Side-chain substitutions in a minibinder against Mycobacterium tuberculosis GlbN

A proline set within a helix marked the binding site on GlbN, the group 1 truncated hemoglobin of Mycobacterium tuberculosis. A 74-residue minibinder was modelled with two helices lying against this ring and the surrounding surface. All structures and effects on binding described here were inferred by computation, and none was measured.

Target sequence: MGLLSRLRKREPISIYDKIGGHEAIEVVVEDFYVRVLADDQLSAFFSGTNMSRLKGKQVEFFAAALGGPEPYTGAPMKQVHQGRGITMHHFSLVAGHLADALTAAGVPSETITEILGVIAPLAVDVTSGESTTAPV

Starting binder sequence: SPLAELAMMAEIFLRMMLEMNPNVTEEEFMRIVERLGESLLKQVEGEGPSEEEKEGFMRDVRRRARRLFREMIQ

Folding the sequences together gives this model.
Amino acid sequence: MGLLSRLRKREPISIYDKIGGHEAIEVVVEDFYVRVLADDQLSAFFSGTNMSRLKGKQVEFFAAALGGPEPYTGAPMKQVHQGRGITMHHFSLVAGHLADALTAAGVPSETITEILGVIAPLAVDVTSGESTTAPV
Amino acid sequence: SPLAELAMMAEIFLRMMLEMNPNVTEEEFMRIVERLGESLLKQVEGEGPSEEEKEGFMRDVRRRARRLFREMIQ
Repeated sequence: MGLLSRLRKREPISIYDKIGGHEAIEVVVEDFYVRVLADDQLSAFFSGTNMSRLKGKQVEFFAAALGGPEPYTGAPMKQVHQGRGITMHHFSLVAGHLADALTAAGVPSETITEILGVIAPLAVDVTSGESTTAPV
Repeated sequence: SPLAELAMMAEIFLRMMLEMNPNVTEEEFMRIVERLGESLLKQVEGEGPSEEEKEGFMRDVRRRARRLFREMIQ
């Protein structure tokens, strides 16, 4: 369902629509993982990972989180991140790469702030299984 | 504690928000902080924090946010 159809139904404009929908999220996710894999402090976490599948799951996740029409099919599980070897430093690097990818895609800084406010709570629900929100 | 770790996560996002919007007023920033803190508590609501623990979390997030604002904006 496109933006014009939702406006005709008088639905609120989602963040998803404000940044350009599914195609914009694909661009951001692609750029995000280019940056993450180029970061020597993070790249080892992805050794052996099917990056094509991971990116696909992340597109689904971000689309749903930002108010898109697509369902997110991952199982939400609350987990304590301390037991997985992730440091708050690594989490900080990941979040920074996301902000940089959004900037590079032309997302206005106020909208990036809004996105970060939506994403932060969802990072708490990330599971180790199919979850791909944080590069754990 | 689990809520202390959550407050540390909140600080990471608040820092980036200030980096992205360095001209934000303190009033505007603290409104964002309240919304973020409330959203984070909703994500852990099923884990059973007491009302006192939730209040402590919000005080912690506000303290971190005000410190960040002083260090990065003022």

In the starting model, L36, S39, L40 and Q43 of binder helix 2 gathered around that proline, target P121. Binder helix 1 covered a mostly nonpolar surface that included target M88, F91, L116 and V124, and N21 in the following loop hydrogen-bonded to target S109 and T113. Each trial was built on, and compared with, the best design so far, called the reference.

Trial 1 combined Q43L and E47Y in binder helix 2. Q43 had rested on target P121 and V124, while E47 had no stable contact. Predicted affinity fell sharply. The binder could not be placed with confidence, so no contacts were available to explain the loss.

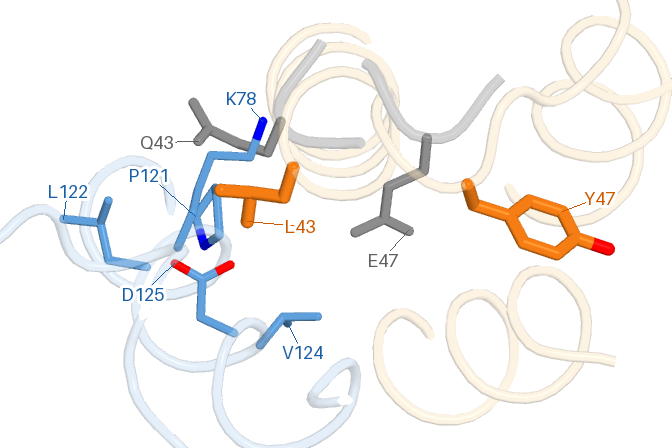
Binder Q43L and E47Y are shown near target P121, V124 and D125, with old side chains in gray, new ones in orange and target residues in blue. The close-ups each come from a single predicted structure, whose polar contacts are dashed; some don't hold up in repeat predictions, and the text doesn't count them.

Trial 2 introduced M9Q and L40M. Binder M9 had lain among target M88, F91, A123 and V124, and binder L40 against target P121. The modelled interface deteriorated severely, leaving no reliable pose. Burying a polar amide among nonpolar side chains may have been costly, although M9Q was not tested alone.

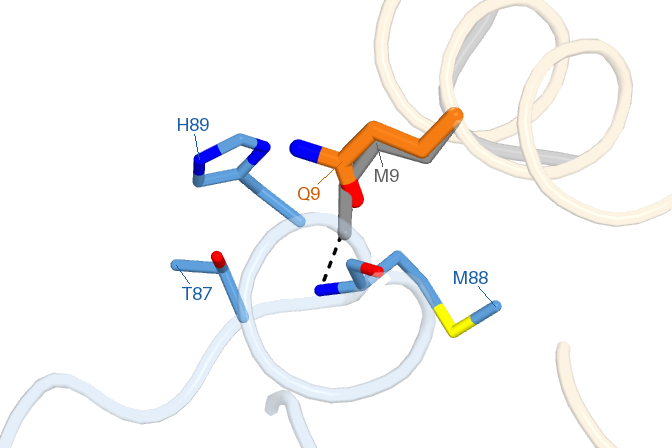
Binder M9Q is shown with target T87, M88 and H89, with the old binder laid onto the new pose.

In trial 3, I12M changed a helix 1 residue that had touched target M88, F91 and S92, and Q43W put an indole in place of the amide beside target P121 and V124. A large decrease in predicted affinity followed. The binder's position was uncertain, and the effects of the two substitutions could not be separated.

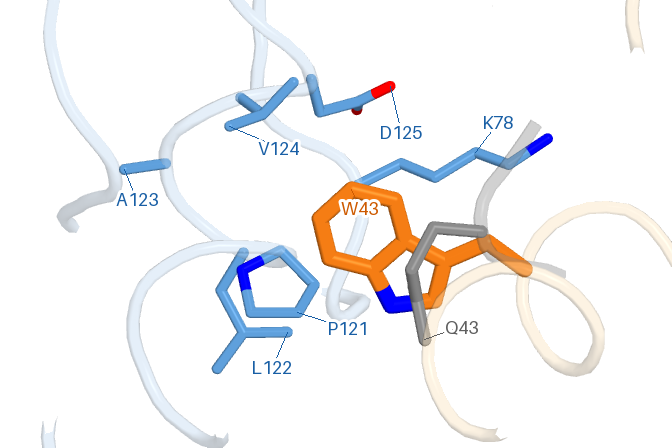
Binder Q43W is shown near target P121, L122, V124 and D125.

Trial 4 paired Q43W, again at target P121 and V124, with E5H in helix 1, where the glutamate had only grazed target M88. Predicted affinity fell steeply, and no dependable pose emerged. The tryptophan shared with trial 3 was a possible cause, perhaps through its bulk.

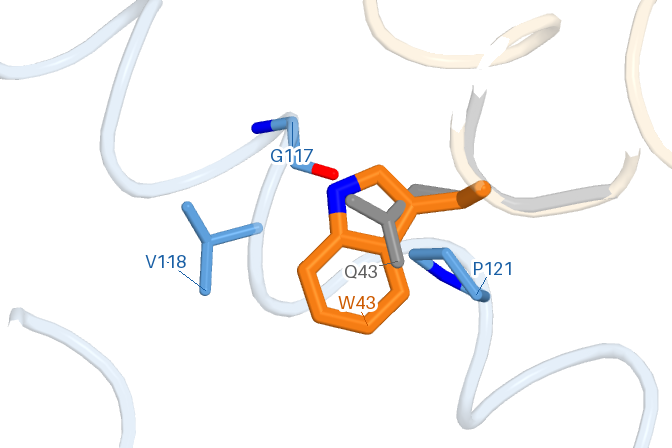
Binder Q43W is shown with target G117, V118 and P121, with the old binder superimposed on the new pose.

Trial 5 joined the same Q43W to F13V, which shrank a helix 1 side chain that had contacted target F91, L116 and A120. Predicted affinity decreased, and the placement was again unreliable. The loss was smaller than in trials 3 and 4, a weak hint that binder position 13 could accept a smaller side chain.

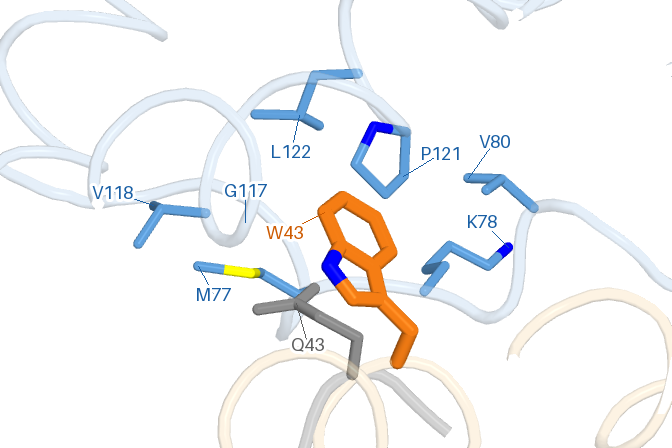
Binder Q43W is shown near target M77, V118 and P121, with the old binder overlaid on the new pose.

Trial 6 installed two methionines, E5M and L40M. The original residues had lain at the edge of target M88 and against target P121, respectively. The modelled interface deteriorated greatly. Without a trustworthy pose, the cause remained open.

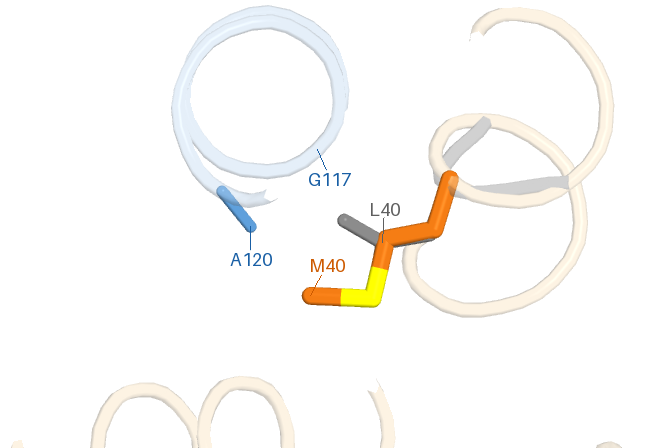
Binder L40M is shown beside target G117 and A120, with the old binder laid onto the new pose.

Trial 7 tested M9Y and E47Q. Binder M9 had reached from target M88 and F91 to A123 and V124, whereas binder E47 had no regular partner. Predicted affinity fell far below that of the reference. The pose was unresolved, but a rigid aromatic ring may have fitted poorly where flexible methionine had lain.

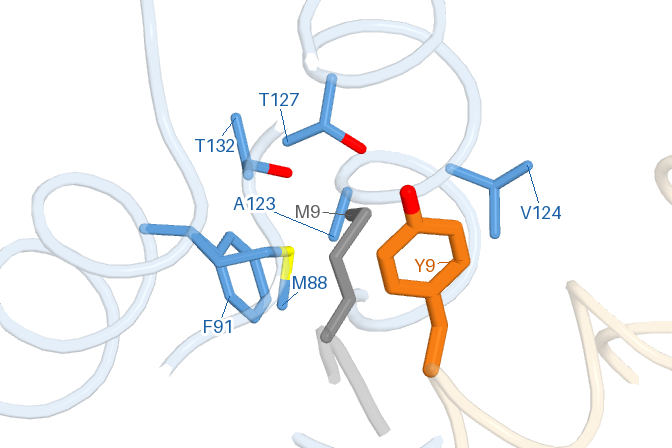
Binder M9Y is shown among target M88, F91, A123 and V124.

Trial 8 made M17Q, at a helix 1 contact with target T113 and L116, and Q43M, beside target P121 and V124. Predicted affinity decreased markedly, and the model gave no secure placement. Loss of nonpolar packing at binder position 17 was a plausible but unconfirmed reason.

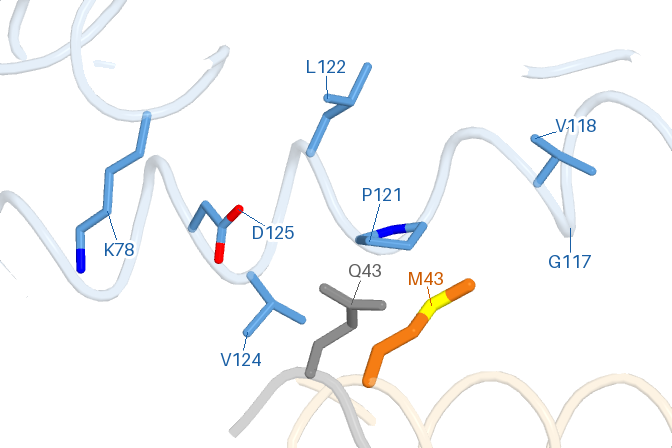
Binder Q43M is shown near target V118, P121, L122 and V124.

Trial 9 brought together F13I, M17Y and E47Y. Binder F13 had touched target F91, L116 and A120, binder M17 had touched target T113 and L116, and binder E47 had made no lasting contact. The modelled interface improved greatly, and this variant became the reference.

The binder shifted, setting I13 against target T113 and L116 and Y17 against target S109, while Y47 found no steady partner. Binder L40 gained target G117, and binder L6 and S39 lost target V124 and P121, respectively. A smaller nonpolar residue at position 13 may have let the helices settle differently, but no single substitution could be credited.

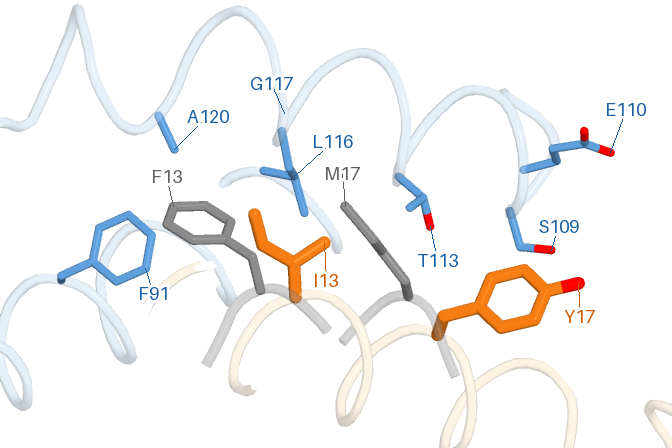
Binder F13I and M17Y are shown with target F91, S109, T113 and L116.

Trial 10 applied S39M and Y47V to helix 2 of the new reference. S39 had brushed target G117 and V118, and Y47 had been unengaged. Predicted affinity was essentially unchanged, so neither substitution was kept. Binder M39 reached target E114 and V118, and binder V47 stayed free. Helix 1 gained some contacts, but its M16 left target L116, so gains and losses may have cancelled.

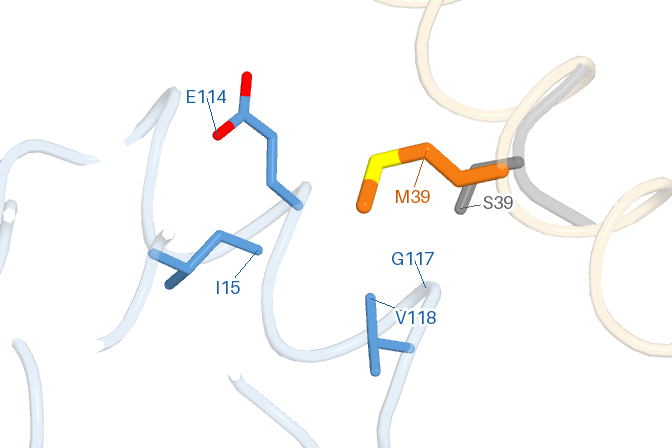
Binder S39M is shown beside target E114, G117 and V118.

Trial 11 comprised P2L, M20H and Y47F. Of the old residues, only M20, at the end of helix 1, had steadily touched the target, at S109 and I112. Predicted affinity fell. Binder L2 met target V80 and binder F47 lay along target M77 to V80, but binder H20 only skimmed target S109, and binder M16 lost target L116. Contacts outside the main site apparently did not offset looser packing within it.

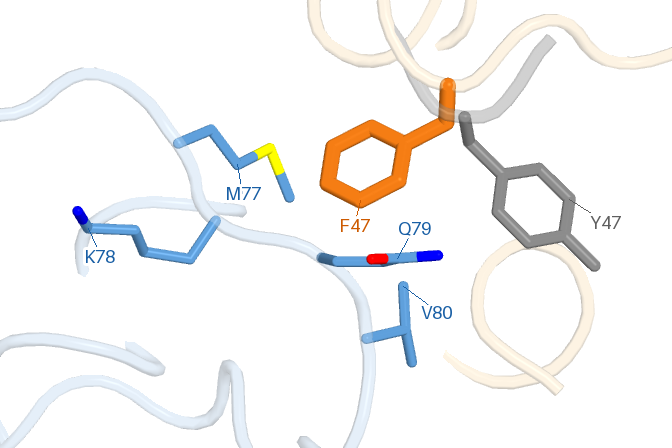
Binder Y47F is shown with target M77, K78, Q79 and V80, with the old binder superimposed on the new pose.

In trial 12, Q43M replaced the glutamine on target P121, and Y47S removed a ring with no stable partner. Predicted affinity held level, and the reference was retained. Binder M43 touched target P121 and L122, binder S47 remained free, and binder I12 lost target M88. The result suggested that the tyrosine at position 47 contributed little.

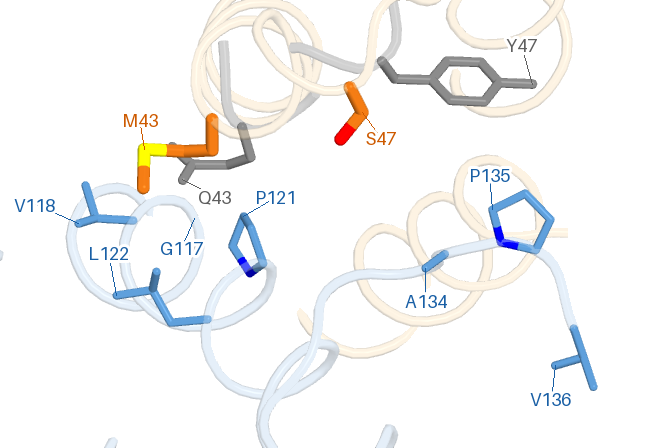
Binder Q43M and Y47S are shown with target P121, L122 and A134 to V136.

Trial 13 combined I12S with Q43F. The isoleucine had covered target M88, F91 and S92, and the glutamine had leaned on target P121. There was a large fall in predicted affinity. Binder S12 kept target F91 and hydrogen-bonded to target S92 but lost target M88, while binder F43 spread over target M77, V118, P121 and L122. Binder E5 also formed a salt bridge with target R84. Lost nonpolar bulk at position 12, an aromatic ring at 43, or both probably outweighed these additions.

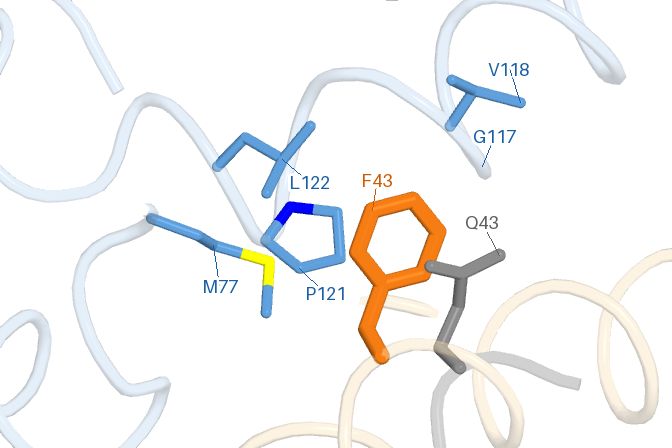
Binder Q43F is shown among target M77, V118, P121 and L122.

Trial 14 altered two lightly engaged residues, with E5S near target M88 and L36H near target T113 and G117. The modelled interface deteriorated sharply. Binder S5 touched target V124 and binder H36 remained marginal, while binder I12 and M16 lost target M88 and L116, respectively. Disturbed packing along helix 1 may have contributed, though the contacts did not account well for so large a loss.

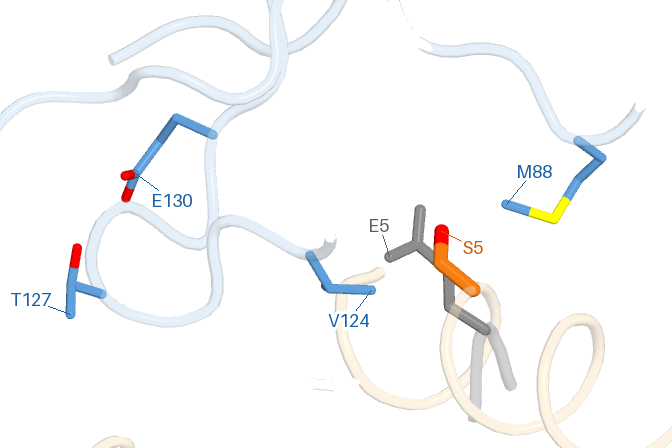
Binder E5S is shown with target M88, V124, T127 and E130.

Trial 15 introduced M20R and L40M. Binder M20 had rested on target S109 and I112, and binder L40 on target G117 and P121. Predicted affinity rose, and both substitutions entered the reference. Binder R20 formed a salt bridge with target D100, and binder M40 lay on target G117. Binder I13 gained target F91, and binder I32 and L36 gained target T113, although binder M16 lost target L116. The charge pair was an appealing explanation, since arginine is long enough to reach a carboxylate beyond the nonpolar patch, but its effect was not isolated.

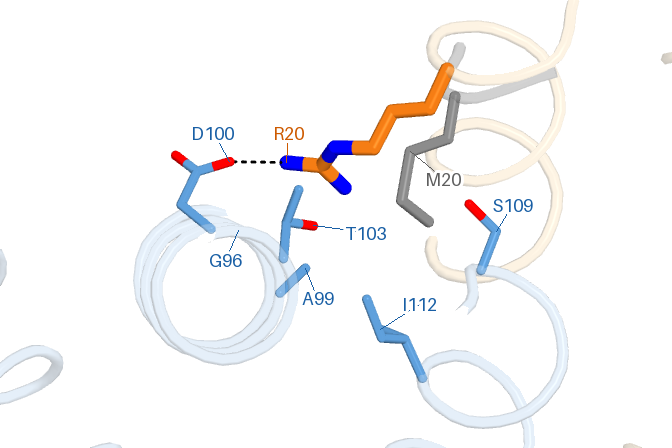
Binder M20R is shown near target D100, T103, S109 and I112.

Trial 16 made M16E, where the methionine had covered target A95 and G96, and L36F, where the leucine had touched target T113. Predicted affinity decreased. Binder F36 contacted target T113 and G117. Binder E16 lay on target A99, close to the negative charge of target D100, and the salt bridge from binder R20 disappeared. Repulsion between the carboxylates was a likely contributor.

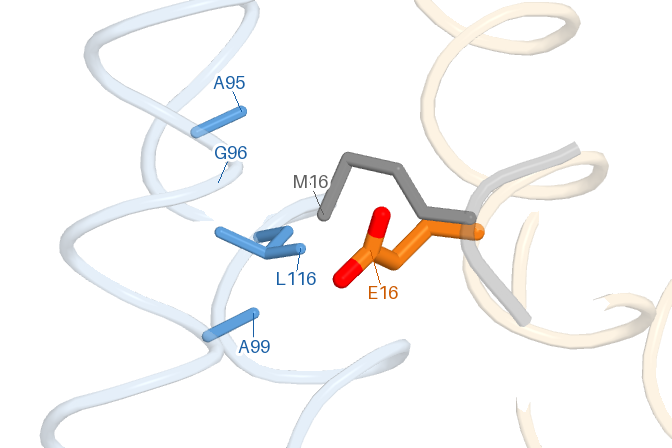
Binder M16E is shown with target A95, G96, A99 and L116.

Trial 17 tested L6Y, M16L and I32K. The old side chains had met the target at P121, at A95 and G96, and at E110 and T113, respectively. The modelled interface was about as good as before, and the reference stood. Binder Y6 added target V124 and a hydrogen bond to target D125, binder L16 preserved the methionine's contacts, and binder K32 scarcely reached target E110. Gains at position 6 may have been balanced by losses at 32 and along helix 1.

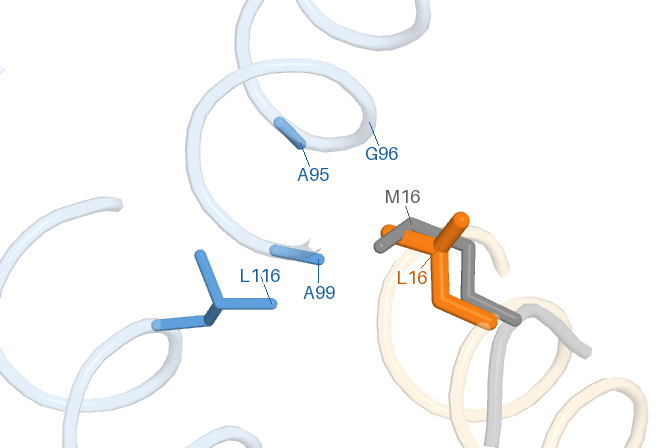
Binder M16L is shown with target A95, G96, A99 and L116.

Trial 18 paired P2M with S39I. Binder P2 had no consistent contact, and binder S39 had only grazed target E114, G117 and V118. Predicted affinity increased slightly, and both substitutions were kept. Binder M2 stayed free, whereas binder I39 packed against the residues that serine had grazed. Binder R35 gave up a salt bridge with target E110 and engaged target E114. Fuller packing at position 39 seemed the likelier source of the small gain, although the substitutions were tested only together.

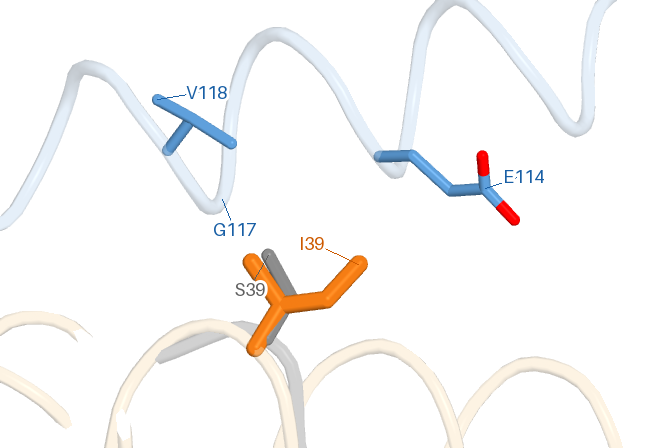
Binder S39I is shown beside target E114, G117 and V118.

The trial 18 variant was the best design overall. It differed from the start by P2M, F13I, M17Y, M20R, S39I, L40M and E47Y, had a far higher predicted affinity, and was modelled with a confident interface.

Final binder sequence: SMLAELAMMAEIILRMYLERNPNVTEEEFMRIVERLGEIMLKQVEGYGPSEEEKEGFMRDVRRRARRLFREMIQ

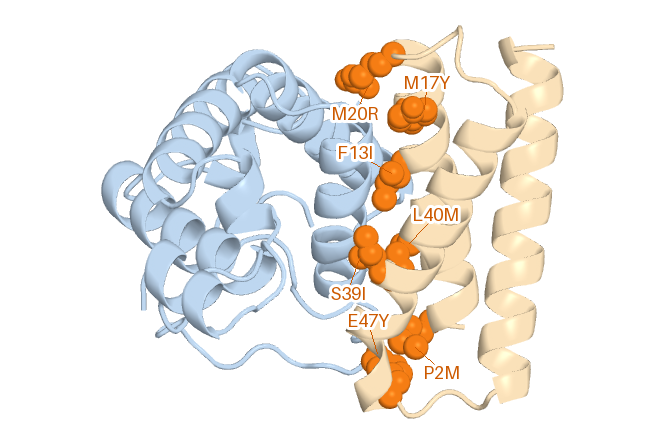
The final complex is shown with the target in pale blue, the binder in pale orange and the side chains that differ from the start as orange spheres.

Overall, the predictions favored nonpolar, nonaromatic side chains at the center of binder helix 1. Methionine at 9 and isoleucine at 12 covered target M88 and F91, isoleucine at 13 met target F91, T113 and L116, and methionine or leucine at 16 lay on target A95. Polar partners bordered this patch, with binder Y17 and N21 at target S109 and binder R20 paired with target D100. On helix 2, the predictions favored nonpolar residues at 32, 36, 39 and 40, following target T113, G117, V118 and P121, with binder R35 opposite target E114. Glutamine or methionine served at binder position 43 in the shifted pose, and position 47 appeared to need no particular side chain.

The predictions disfavored variants with glutamine or tyrosine at binder position 9, serine at 12, a negative charge at 16 near target D100, histidine at 20 or 36, or an aromatic ring at 43, although each was tested alongside other substitutions. Extra contacts around target M77 to R84 brought no predicted gain in variants whose helix 1 packing had loosened.